# Editing a nanobody against Yarrowia profilin

The nanobody covered a patch of profilin where a helix lay beside an exposed strand, with hydrophobic side chains among acidic ones. This profilin, a member of a family of actin-binding proteins, came from an unclassified Yarrowia. All structures and binding effects described here were predicted by computation, and none was measured.

Target sequence: MSEIAKALDAMLQDSGELSGAIAMRPDYLCIGARGCAVPKDASHFAEAEKLFDADGCVSIDFKDYLVTLQKGQGVIIGVYRPK

Starting nanobody: QVKLQQSGGGLVQPGGSLRLSCAASESIFRLYTMGWYRQAPGNQRELVATITDGGRTDYADSVKGRFTISRDNAKNTVYLQMNNLEPGDTAVYYCNLRVPLREGMSAFYWGQGTQVTVSS

Structure prediction before any mutation:
């Protein structure tokens, strides 16, 4: 199991409030998705590339979820919370 | 980079007035809807007022007639004038910027929050 997959699983297990999680490369290629997240969501999130704040974070109202994207070292992580 | 910096707030007696301000770091905010939300302890964050780029306003029923949202695009700032304050208005108030993306999706930004306390 990849380190990314283990991290996504851990995030969902540690929080009762998360419905899903997604990991993407900086070019928004999905490299992992869990729970309600699906790989094709990544193409939608590419639309937010210019909207990250100084902390590398953006909040998105997406379908039935509030999704927080966070840029990290070579990866973008999205976490999904119910509205 | 978008940053929302709030100011104003404080402690006021019932019937008093306060004015909240929220300055956006970039002039592009004049193209988007801004608003104010509030959150009392133990409650979910609730919408208070919104103002579109064209100046159309909308208000929660609980604040209509008492609160006025306005914007000054030259200063990249949105305001909330709060009159005839009641103890039930006590909350942390958050400025909000909504940036529409493709259909069904939008980005949200929040200010840091400003405490308003109406003591009885």

Residues were numbered sequentially along each chain, without an antibody numbering scheme. At the start, the binder's CDR3 loop made most of the contacts. Its L101, R102 and M105 faced the target's helical side, from H44 to L51. Its S106 and F108 paired with the target strand at D61 and S59, and its R98 formed a salt bridge with D61.

## R to Y at position 102

In CDR3, R102 rested against target E47 and formed a salt bridge with it. Tyrosine was predicted to be damaging. The variant could not be placed reliably on the target, so the lost charge pairing was only a plausible explanation.

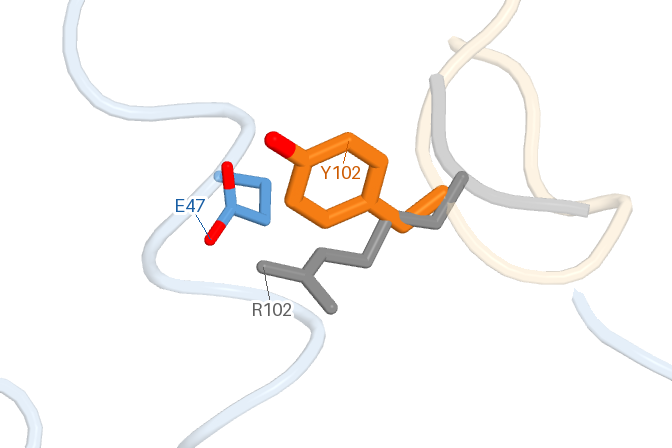
R to Y at position 102 beside target E47, with the old side chain gray, the new one orange and target residues blue. These views use one predicted model apiece and draw its polar contacts as dashes; the description keeps to bonds found in a majority of the models.

## A to F at position 107

A107, also in CDR3, only grazed target L51, V58, S59 and I60. With phenylalanine, predicted affinity was much lower. No dependable bound structure emerged, but the space between helix and strand may have been too tight for a ring.

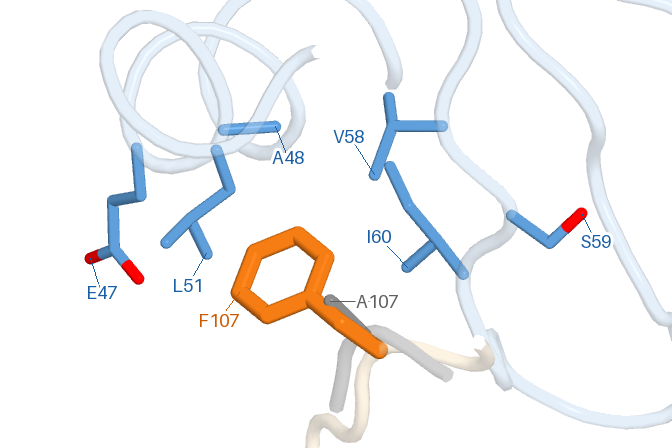
A to F at position 107, with target E47, A48, L51, V58, S59 and I60.

## G to W at position 104

G104, in the middle of CDR3, made only slight contact with target D61. Tryptophan was predicted to be advantageous, and this variant became the parent sequence, the base for further edits.

W104 lay against target H44, F62 and K63 and formed a backbone hydrogen bond with K63, while binder R102 lost its packing on E47. The gain could have come from burying more surface, or from steadying the loop by replacing a flexible glycine.

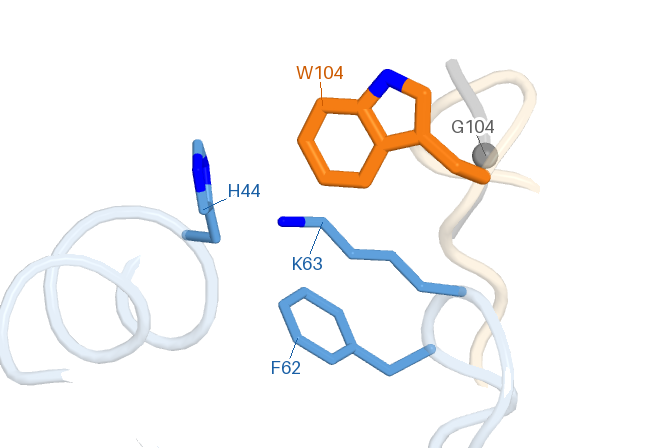
G to W at position 104, with target H44, F62 and K63.

## F to L at position 29, S to N at 106, F to A at 108

F29, in CDR1, had no persistent target contact. S106 and F108 made backbone hydrogen bonds to target D61 and S59, respectively, and F108 also covered S59, I60, D61 and L66. Together the edits were predicted to be severely damaging. The binding geometry was uncertain. Removing the ring from the strand was a likely contributor, though no edit was isolated.

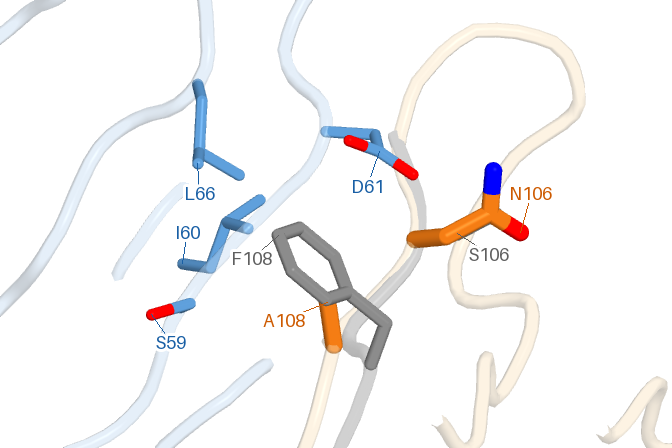
F to A at position 108 and S to N at 106, with target S59, I60, D61 and L66.

## W to E at position 104, F to I at 108

W104 touched target H44, F62 and K63, while F108 lay across the strand. Predicted affinity fell sharply.

E104 merely brushed target D61 and lacked the backbone bond to K63. I108 kept its bond to target S59 but lost I60 and L66. Binder R102 regained packing on E47, apparently too little to offset thinner contact at both edited sites.

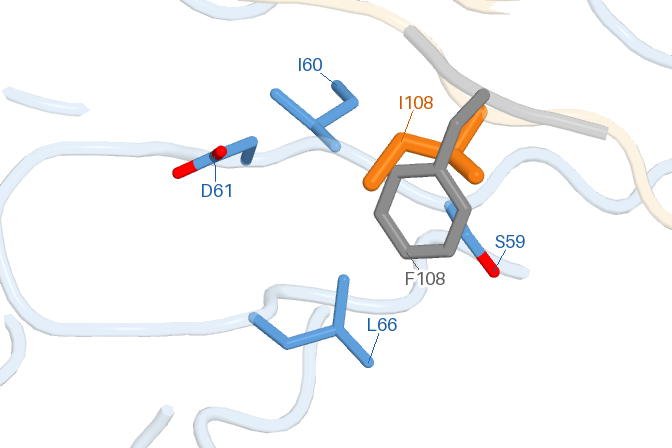
F to I at position 108, with target S59, I60, D61 and L66.

## F to E at position 29, L to K at 101, F to N at 108

F29 had no stable partner, L101 sat against target A48 and L51, and F108 covered the strand. This variant had far lower predicted affinity, and its placement was unresolved. Putting polar groups at two hydrophobic contacts probably hurt, although the individual costs were unknown.

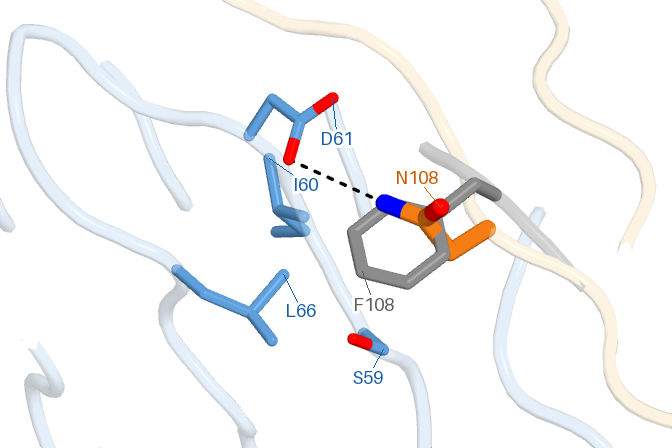
F to N at position 108, with target S59, I60, D61 and L66.

## E to P at position 103, Y to W at 109

Within CDR3, E103 made no lasting target contact, and Y109 hydrogen-bonded to the backbone of target L51. Predicted affinity was higher, and both edits entered the parent sequence.

W109 packed against L51 in place of that hydrogen bond, while P103 still had no partner. The larger ring may have suited the leucine, and proline may have stiffened the loop or helped by removing a negative charge near an acidic surface. Neither edit could be credited alone.

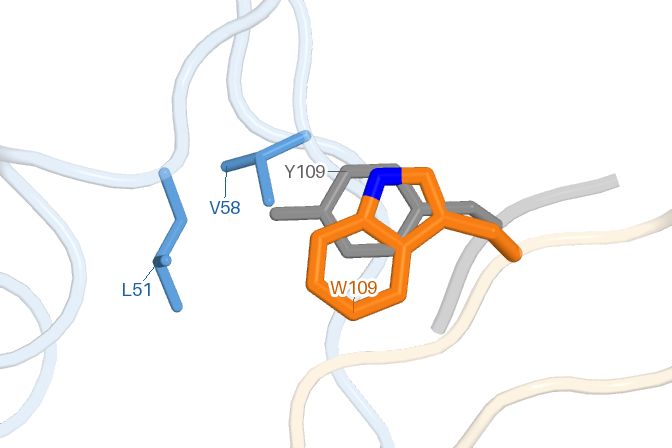
Y to W at position 109, with target L51 and V58.

## W to E at position 104, F to I at 108, W to Y at 109

W104 contacted target H44, F62 and K63, F108 covered the strand, and W109 leaned on target L51. The combination was predicted to be highly damaging. It gave no trustworthy arrangement, but shrinking three packing side chains at once could account for the loss.

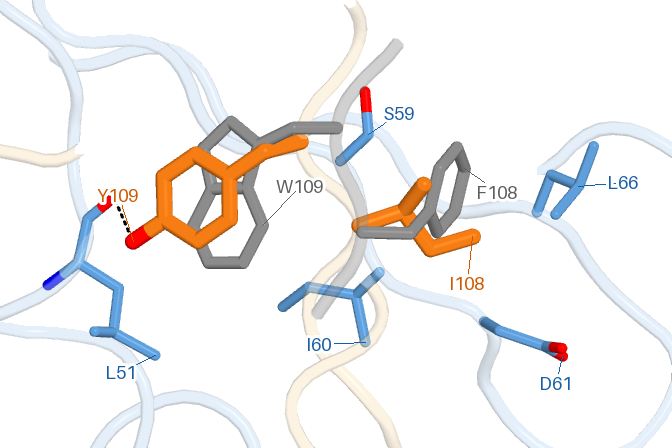
F to I at position 108 and W to Y at 109, with target L51, S59, I60, D61 and L66.

## L to K at position 31, P to Y at 100, W to D at 104

Neither L31 in CDR1 nor P100 in CDR3 touched the target consistently, whereas W104 met target H44, F62 and K63. The set was predicted to be advantageous, and all three edits were carried forward.

K31 and Y100 made no regular contact either. D104 kept the backbone bond and packing with target K63 but gave up H44 and F62. Elsewhere, binder R30 took over the salt bridge to target E47 from R102. Binder L101 gained contact with E47 and R102 with H44, while F29 lost a contact it had by then made with L51. The benefit may have come from this rearrangement, which could not be traced to one edit.

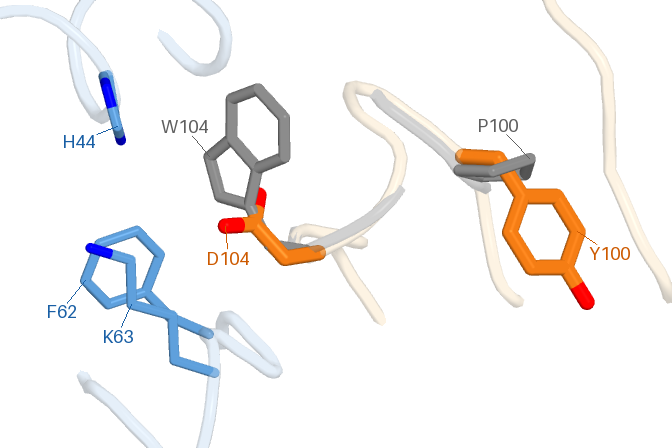
W to D at position 104 and P to Y at 100, with target H44, F62 and K63.

## D to W at position 104, F to L at 108

D104 held target K63, and F108 spanned target S59, I60, D61 and L66. The pair was predicted to be tolerated, with little net change, and the parent sequence was retained.

W104 recovered target H44 and F62, while L108 kept the S59 backbone bond but packed only against D61. Binder R102 left H44 and regained its E47 salt bridge. Gains and losses may have cancelled, or both edits may have been nearly neutral.

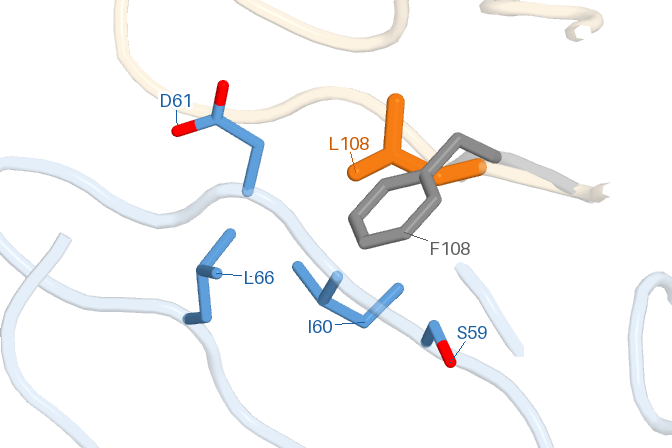
F to L at position 108, with target S59, I60, D61 and L66.

## F to D at position 108

This single edit replaced the ring lying over target S59, I60, D61 and L66. Predicted affinity dropped steeply.

D108 held no steady contact, not even the S59 backbone bond. The salt bridge from binder R98 to target D61 also disappeared, as did packing of framework Q1 on target A54. A carboxylate was probably repelled by D61 and ill suited to the nonpolar I60 and L66.

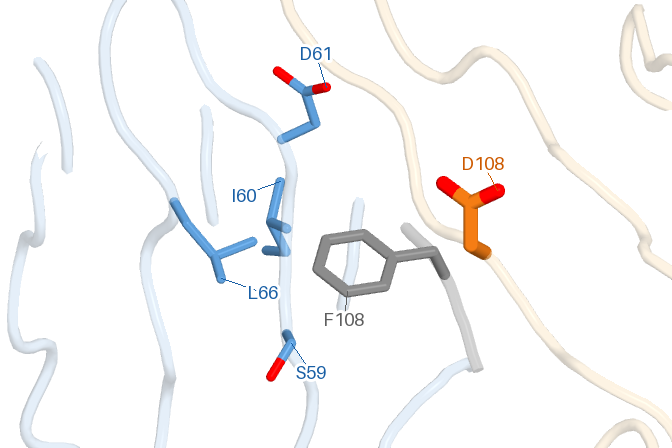
F to D at position 108, with target S59, I60, D61 and L66.

## R to K at position 102

R102 now rested on H44 and E47 of the target helix. Lysine left predicted affinity about the same and was not adopted. K102 stayed against E47 and hydrogen-bonded to H44, suggesting that another long, positive side chain could do a similar job.

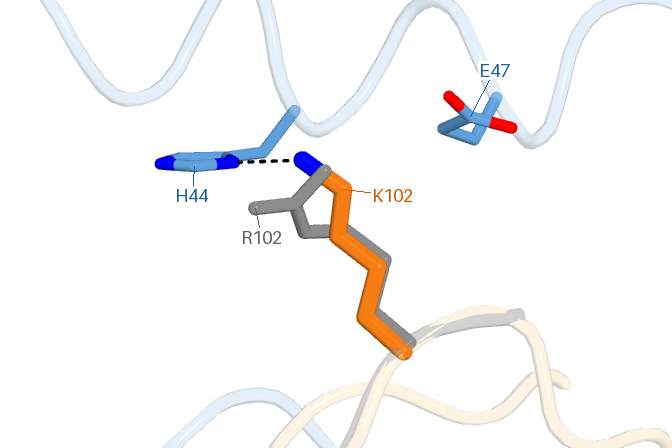
R to K at position 102, with target H44 and E47.

## T to L at position 57, M to L at 105, F to I at 108

Binder T57, in CDR2, had no regular target contact. M105 reached between helix and strand to target H44, F45, I60 and F62, and F108 covered the strand. Predicted affinity was much lower.

Binder L57 stayed unengaged, L105 lost target F45, and I108 packed only against D61 while keeping its S59 bond. Binder D104 lost its backbone bond to K63, and the E47 salt bridge passed from binder R30 to R102. Shorter, branched side chains may have seated the loop less well.

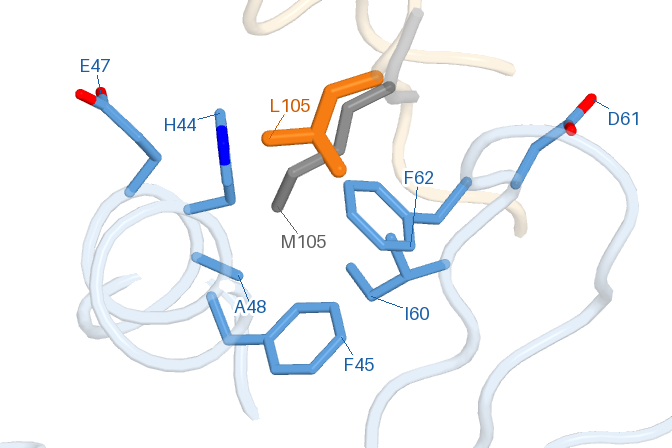
M to L at position 105, with target residues including H44, F45, I60 and F62.

## S to Y at position 106

S106 paired with target D61 through its backbone. Tyrosine was predicted to be damaging.

Y106 kept that bond and added packing and another hydrogen bond to D61. However, binder R98 lost its salt bridge to D61, L101 lost target L51, and D104 lost its backbone bond to K63. The ring seemed to make its contacts at its neighbours' expense.

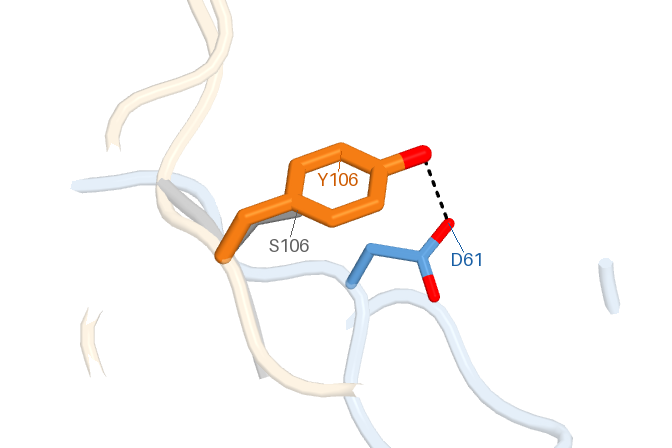
S to Y at position 106, with target D61.

## R to M at position 102, D to E at 104, F to I at 108

R102 touched target H44 and E47, D104 held K63, and F108 lay over the strand. The variant had lower predicted affinity.

M102 and E104 preserved their predecessors' contacts, whereas I108 retained only target S59. That pointed toward position 108, although losing the positive charge at 102 could also have mattered.

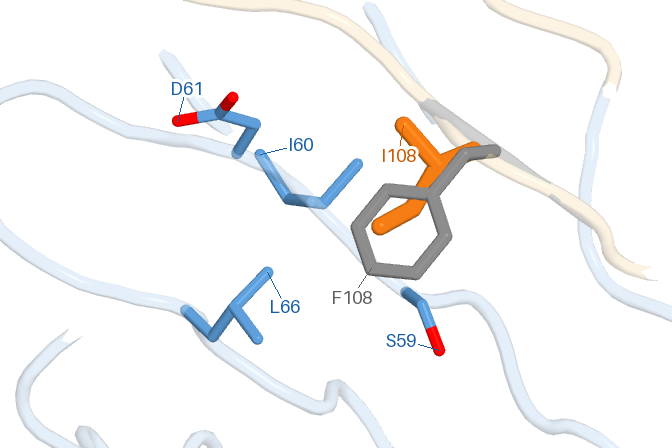
F to I at position 108 within the combined variant, with target S59, I60, D61 and L66.

## F to I at position 108

Here F108, with its packing on target S59, I60, D61 and L66, was the only residue changed. Isoleucine alone was predicted to be damaging.

I108 kept its backbone bond and packing with S59 but lost the rest. A side chain branched close to the backbone probably could not spread over the strand like a flat ring. Leucine had also shed contacts without a net penalty, but it differed in shape and had been accompanied by W104.

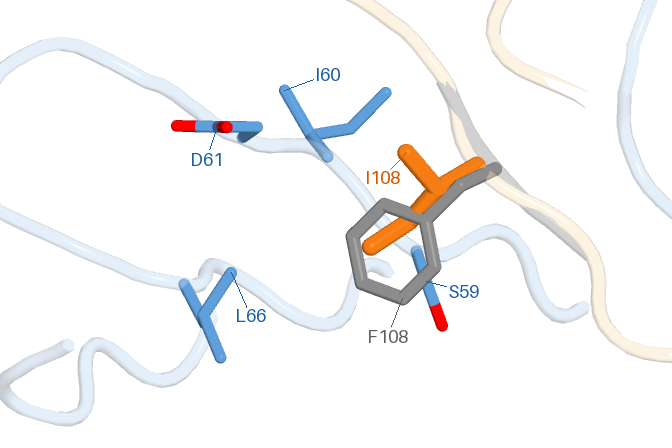
F to I at position 108 alone, with target S59, I60, D61 and L66.

## D to E at position 104

D104 packed against target K63 and shared a backbone hydrogen bond with it. Glutamate was predicted to be tolerated, with no clear change, so the parent sequence kept aspartate. E104 made the same contacts, as would be expected if the backbone bond mattered more than side-chain length.

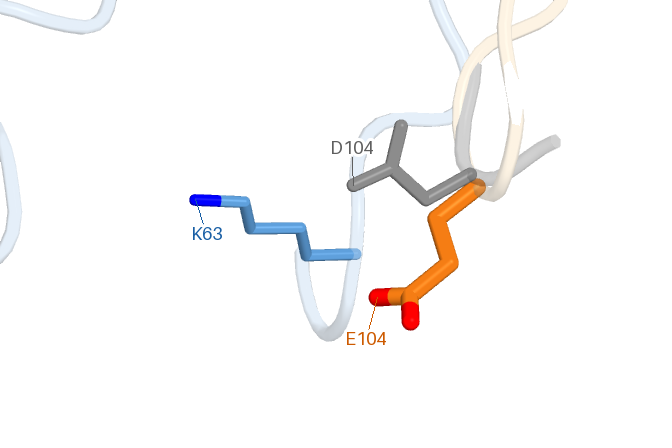
D to E at position 104, with target K63.

## R to N at position 30, R to Y at 102, M to F at 105

R30, in CDR1, formed the salt bridge to target E47. R102 touched target H44 and E47, and M105 sat among H44, F45, I60 and F62. These edits were predicted to be strongly damaging.

N30 lost contact, Y102 packed against and hydrogen-bonded to E47 but left H44, and F105 kept methionine's partners. Binder Q1 also lost its hydrogen bond to target A54. Removing both arginines near E47 was a likely cause, though crowding by F105 could not be excluded.

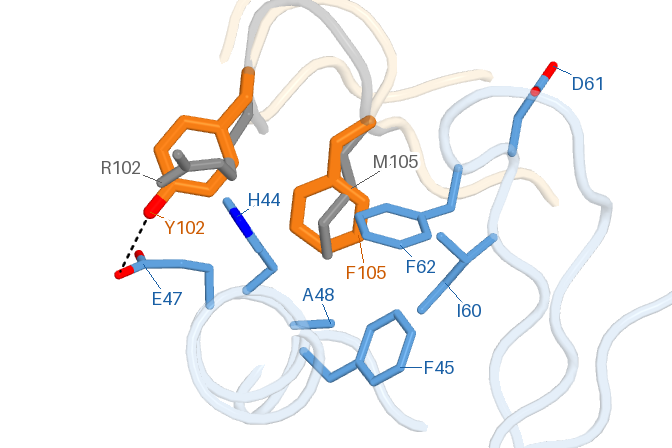
M to F at position 105 and R to Y at 102, with target residues including H44, F45, E47, I60 and F62.

## L to H at position 101

L101 lay against target E47, A48 and L51. With histidine, predicted affinity was far lower.

H101 hydrogen-bonded to the backbone of E47 and still touched E47 and L51, but lost A48. Target E47 also lost its salt bridge with binder R30 and its packing with R102. The polar ring probably fitted this nonpolar spot poorly and disturbed the nearby arginines.

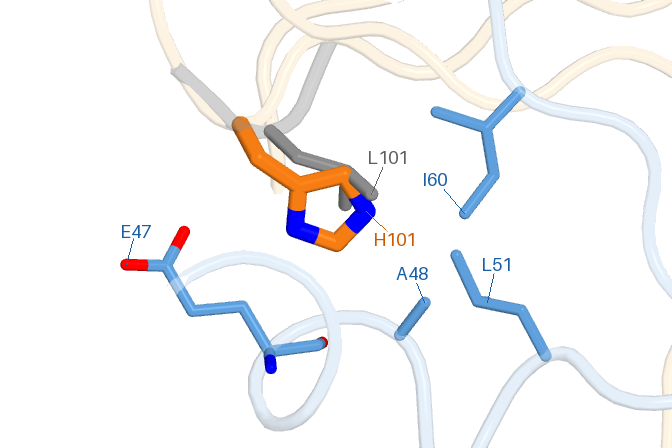
L to H at position 101, with target E47, A48, L51 and I60.

## The resulting design and what the predictions favored

The best design carried K31, Y100, P103, D104 and W109, and its predicted affinity was far higher than that of the starting nanobody. Its interface was modelled with confidence.

Final nanobody: QVKLQQSGGGLVQPGGSLRLSCAASESIFRKYTMGWYRQAPGNQRELVATITDGGRTDYADSVKGRFTISRDNAKNTVYLQMNNLEPGDTAVYYCNLRVYLRPDMSAFWWGQGTQVTVSS

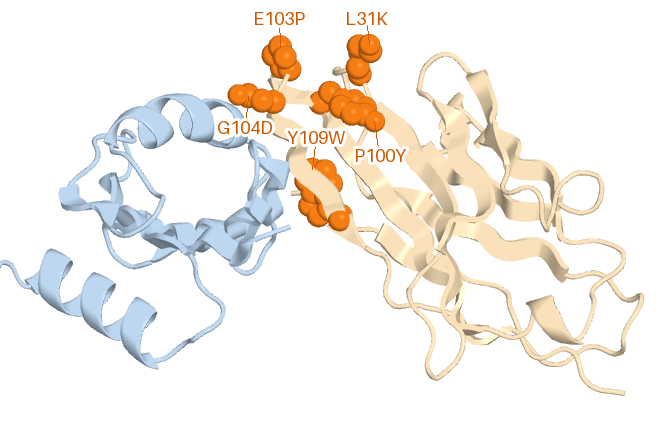
The whole final complex, with profilin pale blue, the nanobody pale orange and side chains that differ from the start as orange spheres.

The predictions favored a CDR3 whose backbone, at positions 104, 106 and 108, paired with target K63, D61 and S59. Hydrophobic side chains supported that pairing, most clearly phenylalanine at 108 over the strand and leucine at 101 against the helix. Methionine at 105 and tryptophan at 109 also belonged to the favored set, although they were only tested alongside other edits.

They also favored positive partners for the target's acidic residues: binder R98 for D61, and R30 or a long basic residue at 102 near E47. Position 104 was more permissive, accepting tryptophan, aspartate or glutamate in variants that kept the K63 backbone bond.

The changes to avoid, by these predictions, were bulky rings in place of the small residues at 106 and 107, aspartate or isoleucine at 108, histidine at 101, and edits that left target E47 without a positive partner. A new hydrogen bond was not enough when established contacts around it were lost.